# Fitting a nanobody to a Rhizobiaceae calcium-binding protein

The target, a calcium-binding protein from Rhizobiaceae or possibly one domain of it: MANINGNNKANTLRGTSGHDDIEGRGGDDRLFGRGGNDDLEGGDGNDVLDGGGGRNDLEGGLGNDVFIFRKGKTDIDDFGRGNDTVKIDRDLGVDNFRELMALAKSVDGGEDVLIDFGRHELRFEDTKLSDLKASDFDFI

The starting nanobody (VHH): EVQLVESGGGLVQAGESLRLSCAASGSISSILVMGWYRQPPGKQREGVAAISKSGNTKYAESVKGRFAISKANAKNTVYLQMNSLRPEDTAVYYCKVSLPGGRYWGQGTQVTVSS

The two are predicted to dock like this:
Amino acid sequence: MANINGNNKANTLRGTSGHDDIEGRGGDDRLFGRGGNDDLEGGDGNDVLDGGGGRNDLEGGLGNDVFIFRKGKTDIDDFGRGNDTVKIDRDLGVDNFRELMALAKSVDGGEDVLIDFGRHELRFEDTKLSDLKASDFDFI
Amino acid sequence: EVQLVESGGGLVQAGESLRLSCAASGSISSILVMGWYRQPPGKQREGVAAISKSGNTKYAESVKGRFAISKANAKNTVYLQMNSLRPEDTAVYYCKVSLPGGRYWGQGTQVTVSS
Repeated sequence: MANINGNNKANTLRGTSGHDDIEGRGGDDRLFGRGGNDDLEGGDGNDVLDGGGGRNDLEGGLGNDVFIFRKGKTDIDDFGRGNDTVKIDRDLGVDNFRELMALAKSVDGGEDVLIDFGRHELRFEDTKLSDLKASDFDFI
Repeated sequence: EVQLVESGGGLVQAGESLRLSCAASGSISSILVMGWYRQPPGKQREGVAAISKSGNTKYAESVKGRFAISKANAKNTVYLQMNSLRPEDTAVYYCKVSLPGGRYWGQGTQVTVSS
């Protein structure tokens, strides 16, 4: 387990293969959890968060943040604060918003959205299906 | 490898209906989503409808309420029921399947709607 903290400048922060706690703080940061079950917090600024494999919790914070999802099970705790974007790896098996939303369902009594890729999952906490828009997603 | 065969296109009058079908065969166990796309004359290909493995459906706004995507009982066949057809629905319609590591397109079937 590593605790990795940035400063108020742009930082590139990389976790380990273990459980990591990564905090960018201020500045436009790039956070990479790698393997393991990681907690990533972007902080202020326009941050890029890539939890990597495993089960990860991501919080973008203030600013226009980018969340990268490629595999594993990821919770995004605060999507929609600011103009956030999610980059979806097309290797997951979808190419556009319509296909992505065909995999989406409202869960936890309507409080959350779960996008179920089978072995991989992307969860948006405190989010309604109607809150997600095509402009929120890029397919890479 | 997945193979897709579309059928059901043709020439119809505005207000009429058509049903397209697309049968998938081959290595189909990992298909996540199947769907229909169309390419109108002189335009880019656009999405029409998608259906997930679990049966959840999504539609382009221009076809909501008129088109219905469905799938046959475990035969890996997807259908597009097209009702209340309009001349602007004229296009080549393509079946697509998506899965991890692969994308497959059918050859397309022409739908022409005359006024």

The site runs from the target's R90 to A104, with D116 and F117 alongside. A short helical turn (R90 to L92) leads through a loop (G93 to N96) into a helix bearing R98, E99, M101, A102 and L103. Both chains are numbered sequentially, with no antibody numbering scheme.

Every structure and outcome here is a prediction, and none rests on a binding measurement. Each trial changes the nanobody and is compared with the parent, the best design so far.

## The CDR loops across the site

Problem: What does L99->Y/R103->A do in CDR3?

Solution: It ranks far worse, and the parent stays. The binder's L99 only grazes target G93, but its R103 forms a salt bridge with target D95 and hydrogen bonds to the backbone of R90 and V94. Alanine can do neither, which makes it a plausible culprit. However, the variant has no reliable pose, and the changes cannot be separated.

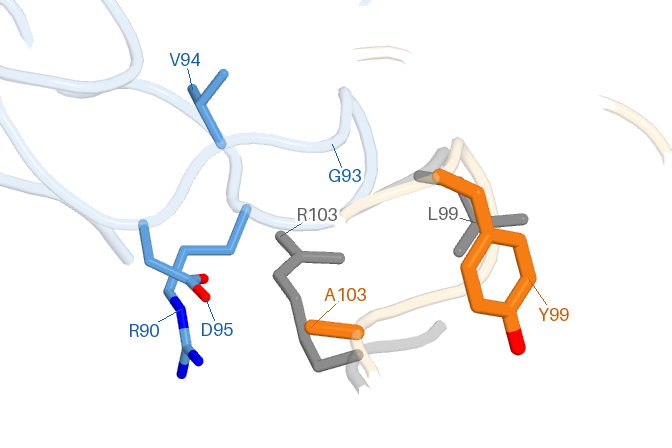
L99->Y/R103->A laid onto the parent's pose near target R90, G93, V94 and D95, with old side chains gray, new ones orange and target residues blue. These views use one predicted model apiece and draw its polar contacts as dashes; a bond that most other predictions lack is treated as absent in the text.

Problem: How does V33->R/S52->V, spanning CDR1 and CDR2, fare?

Solution: This pair ranks far worse and is dropped. In the parent, V33 rests against target E99, while S52 packs on target A102 and hydrogen bonds to its backbone. Arginine adds bulk and valine removes a hydroxyl. Either could matter, but no dependable pose emerges to show which.

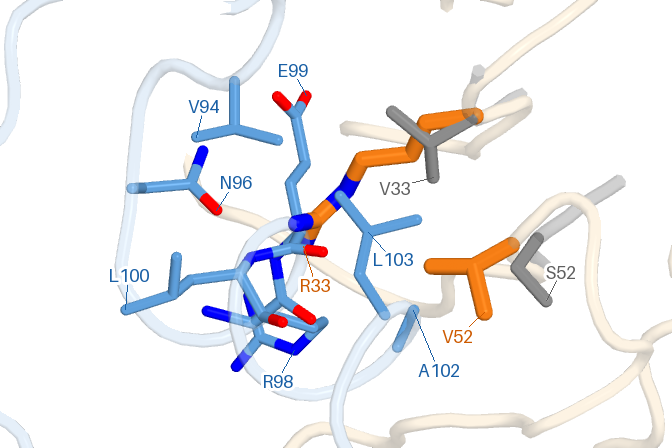
V33->R/S52->V laid onto the parent's pose near target E99, A102 and L103.

Problem: What follows from L99->A/P100->R in CDR3?

Solution: The variant ranks far worse and is set aside, again without a trustworthy pose. The parent's L99 and P100 only skim the target's D91 to G93 stretch, so lost contacts explain little. Proline restricts the backbone, and replacing it may disturb the loop's shape.

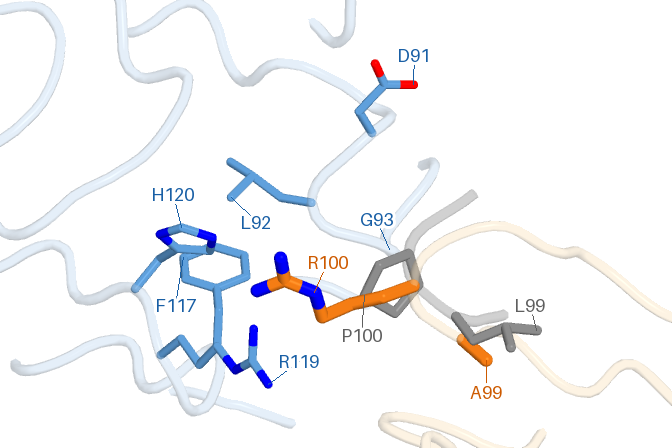
L99->A/P100->R near target D91, L92, G93 and R119.

Problem: How does V33->I/L99->N, in CDR1 and CDR3, compare?

Solution: It ranks better and becomes the parent. Isoleucine keeps valine's contact with target E99 and, being one carbon larger, also reaches target L103. N99 brushes target G93 as leucine does. Nearby, the binder's L32 gains packing on target L103 and F117, and its S98 trades a hydrogen bond to E99 for one to the G93 backbone. Fuller hydrophobic packing is a reasonable explanation, though neither change can take the credit alone.

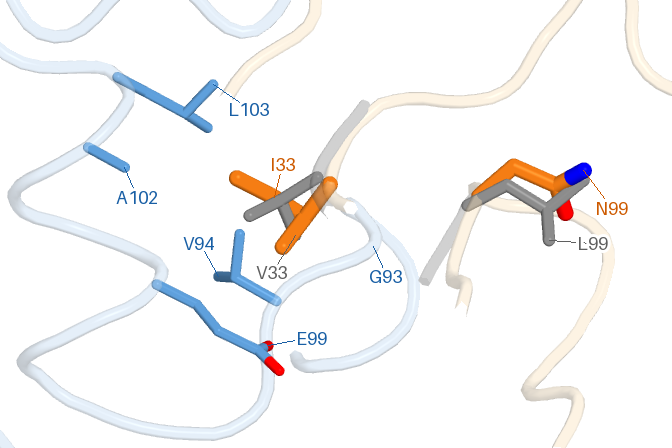
V33->I/L99->N near target G93, E99 and L103.

## The CDR2 edge beside target R98

Problem: What is the effect of Y59->D?

Solution: The design ranks better, and D59 is carried forward. Tyrosine and aspartate both make only glancing contact with target R98. Opposite charges might attract here, but no salt bridge appears, and the contacts leave the gain unexplained.

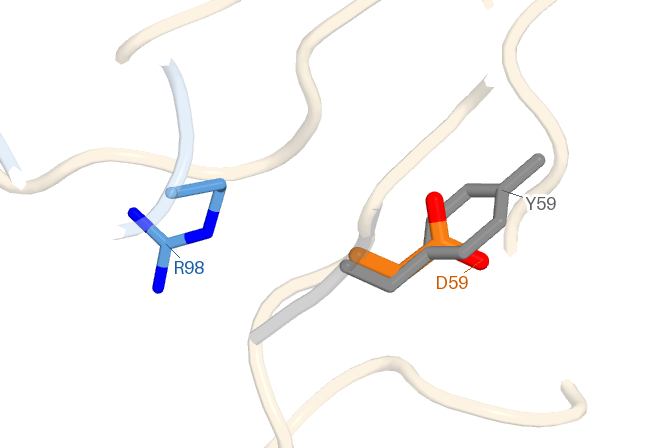
Y59->D beside target R98.

Problem: What about D59->G at the same position?

Solution: It ranks about the same, so the parent keeps D59. Glycine also lies at the fringe of target R98, while the binder's A50 and S52 lose their packing on target R98 and A102, respectively. Since glycine does about as well without a charge, the earlier gain may owe more to removing tyrosine than to adding an acid.

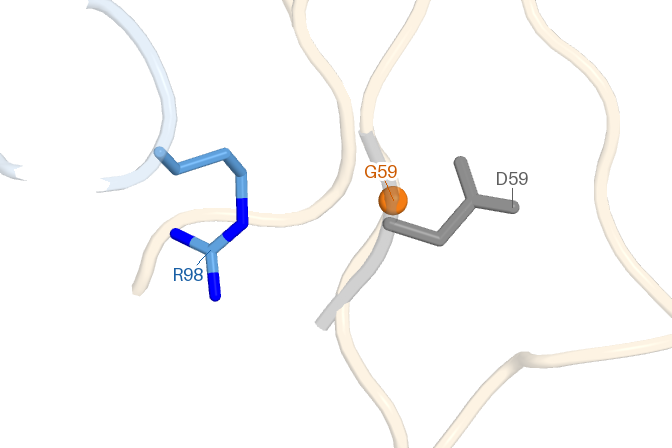
D59->G beside target R98.

## CDR3 along the target's turn and loop

Problem: What does G102->S do in CDR3?

Solution: It ranks better and joins the parent. Neither residue touches the target steadily, but their neighbors settle in: the binder's P100 packs on target L92, and its G101 forms a backbone-to-backbone hydrogen bond with target D91. The binder's A50 comes off target R98. Serine allows fewer backbone conformations than glycine, so it may help by steadying the loop.

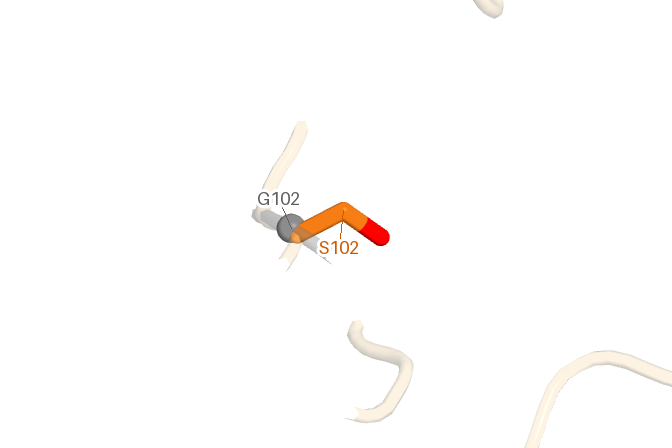
G102->S, with no target residue close enough to be drawn.

Problem: How does the neighboring change, R103->S, turn out?

Solution: This one ranks far worse, and arginine stays. The parent's R103 lies along target G93 and D95, forms a salt bridge with D95 and hydrogen bonds to the R90 backbone. Short, neutral serine scarcely reaches D95. The binder's P100 also leaves target L92, although A50 returns to R98. Arginine's reach and charge appear to outweigh any repulsion from target R90, which also fits the earlier result with alanine.

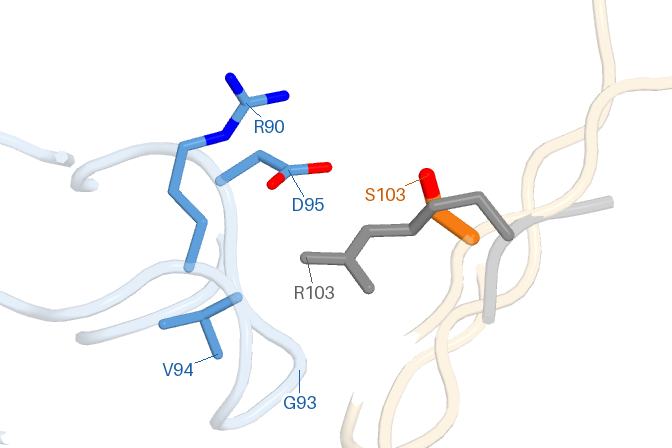
R103->S near target R90, G93, V94 and D95.

Problem: Where does S52->A/P100->R, in CDR2 and CDR3, land?

Solution: It ranks far worse and is not kept. Alanine packs on target A102 just as serine does. R100 gives up proline's packing on target L92 and sits near the like-charged target R119, while the binder's A50 regains target R98. The contacts cast suspicion on the arginine, but this pair cannot establish that.

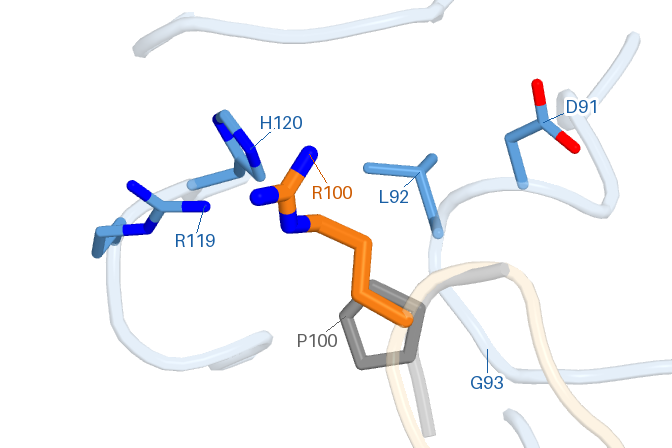
P100->R near target D91, L92, G93 and R119.

Problem: What does P100->R do by itself?

Solution: Alone, it also ranks far worse, leaving the parent unchanged. The same pattern appears: packing on target L92 goes, R100 approaches target R119, and the binder's A50 touches R98. A rigid, nonpolar ring probably suits this spot better than a flexible side chain that brings positive charges together. This change is enough for a large drop, so the effect of S52->A remains open.

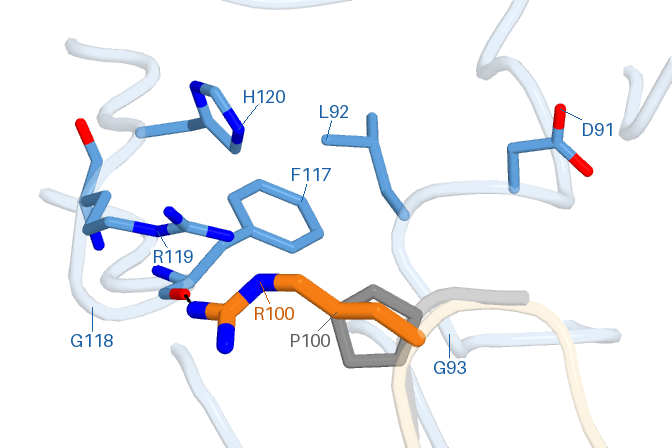
P100->R near target L92, F117 and R119.

## CDR1 and CDR2 along the helix

Problem: What comes of L32->I in CDR1?

Solution: The variant ranks worse, so leucine remains. L32 packs on target G93, L103 and F117, whereas isoleucine holds only L103. The binder's P100 also slips off target L92. These side chains have the same atoms, but isoleucine branches closer to the backbone, suggesting that this hydrophobic patch is sensitive to shape.

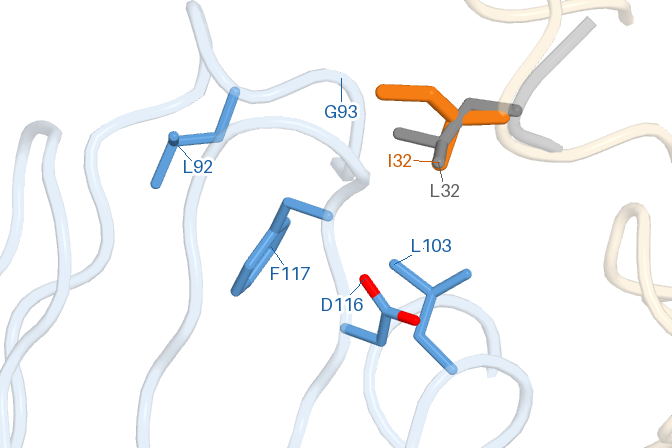
L32->I near target G93, L103 and F117.

Problem: How does S52->D fare in CDR2?

Solution: It ranks worse and is discarded. Aspartate keeps serine's contact with target A102 and adds L103, and the binder's K58 gains packing on target R98. Added contact need not help: pressing a carboxylate against nonpolar side chains probably costs it water without supplying a charged partner.

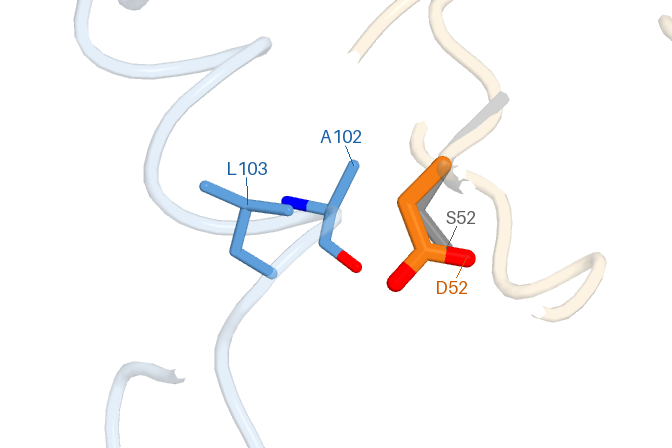
S52->D near target A102 and L103.

Problem: And N56->Y, further along CDR2?

Solution: The result ranks worse, and the parent retains N56. Asparagine hydrogen bonds to the backbone of target A102, while tyrosine loses that bond and leans on target K105. The binder's K58 gains contact with target R98, but P100 loses L92. A compact amide seems to serve the end of this helix better than a large ring.

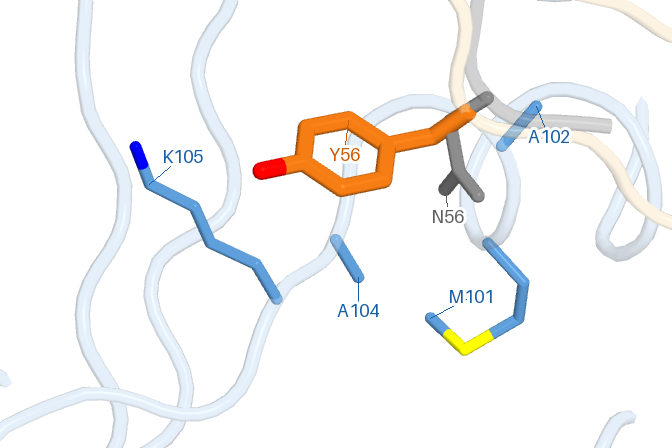
N56->Y near target A102, A104 and K105.

## CDR3 from tip to base

Problem: What happens with N99->Q/P100->R?

Solution: The pair ranks far worse and is left behind. Glutamine, like asparagine, just skims target G93. R100 again exchanges packing on target L92 for proximity to R119, and the binder's A50 meets target R98. Because P100->R causes a large drop on its own, this says little about glutamine.

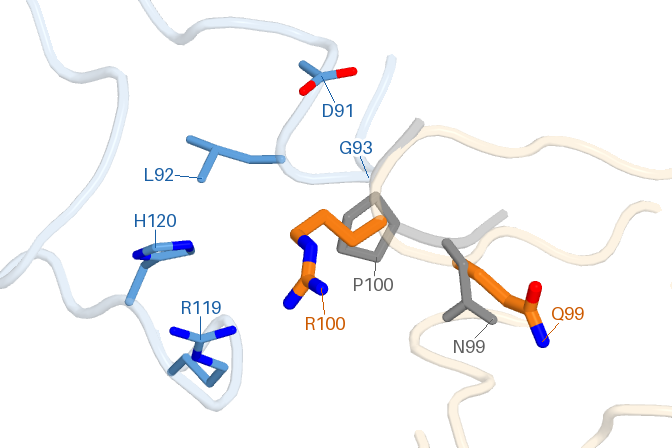
N99->Q/P100->R near target L92, G93 and R119.

Problem: What does K96->N do at the base of CDR3?

Solution: It ranks far worse, so lysine stays. K96 forms salt bridges with target D95 and E99, but the shorter, uncharged asparagine hardly touches E99. The rest of CDR3 shifts too: R103 loses its hydrogen bond to target R90 and its packing on G93, and P100 leaves target L92. New hydrogen bonds from the binder's S98 and R103 to the G93 backbone, plus A50 packing on target R98, do not compensate. Lysine likely both balances the acidic patch and positions the loop.

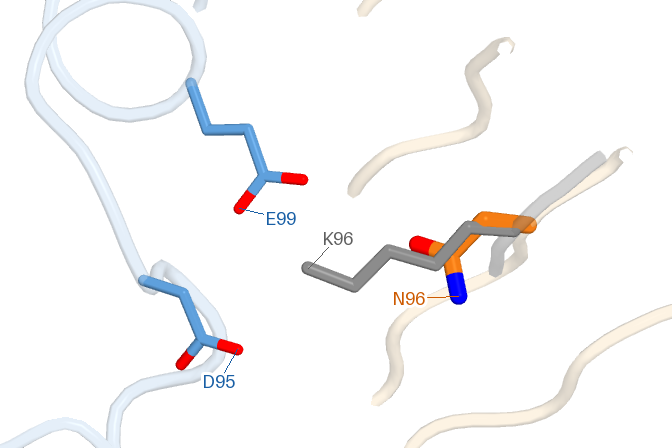
K96->N near target D95 and E99.

## The whole interface

The best design carries V33->I/Y59->D/L99->N/G102->S. It ranks far better than the start and has a confident predicted interface, though whether it really binds is unknown.

Its sequence: EVQLVESGGGLVQAGESLRLSCAASGSISSILIMGWYRQPPGKQREGVAAISKSGNTKDAESVKGRFAISKANAKNTVYLQMNSLRPEDTAVYYCKVSNPGSRYWGQGTQVTVSS

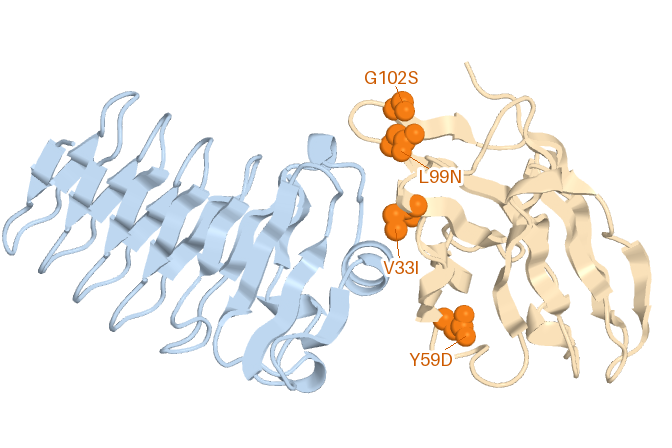
The final complex, with the target pale blue, the binder pale orange and side chains that differ from the start as orange spheres.

The predictions favor long, positive side chains at binder positions 96 and 103: lysine between target D95 and E99, and arginine reaching D95 and the R90 backbone. They also favor well-fitted hydrophobic residues, with L32 against target G93, L103 and F117, and P100 on target L92. I33 extends that packing, although its gain is shared with N99. Serine at binder position 102 appears to support CDR3 indirectly.

Along the target's helix, the modelled preference is for compact, neutral residues, with the binder's S52 and N56 both meeting target A102. The binder's Y37 hydrogen bonds to target N96 and E99, and its K58 packs on target M101 and A102, but neither is varied here. At binder position 59, aspartate and glycine do about equally well.

In the binder, the predictions argue against short, neutral replacements for K96 or R103, arginine at 100 near target R119, isoleucine at 32, aspartate at 52, and tyrosine at 56 or 59.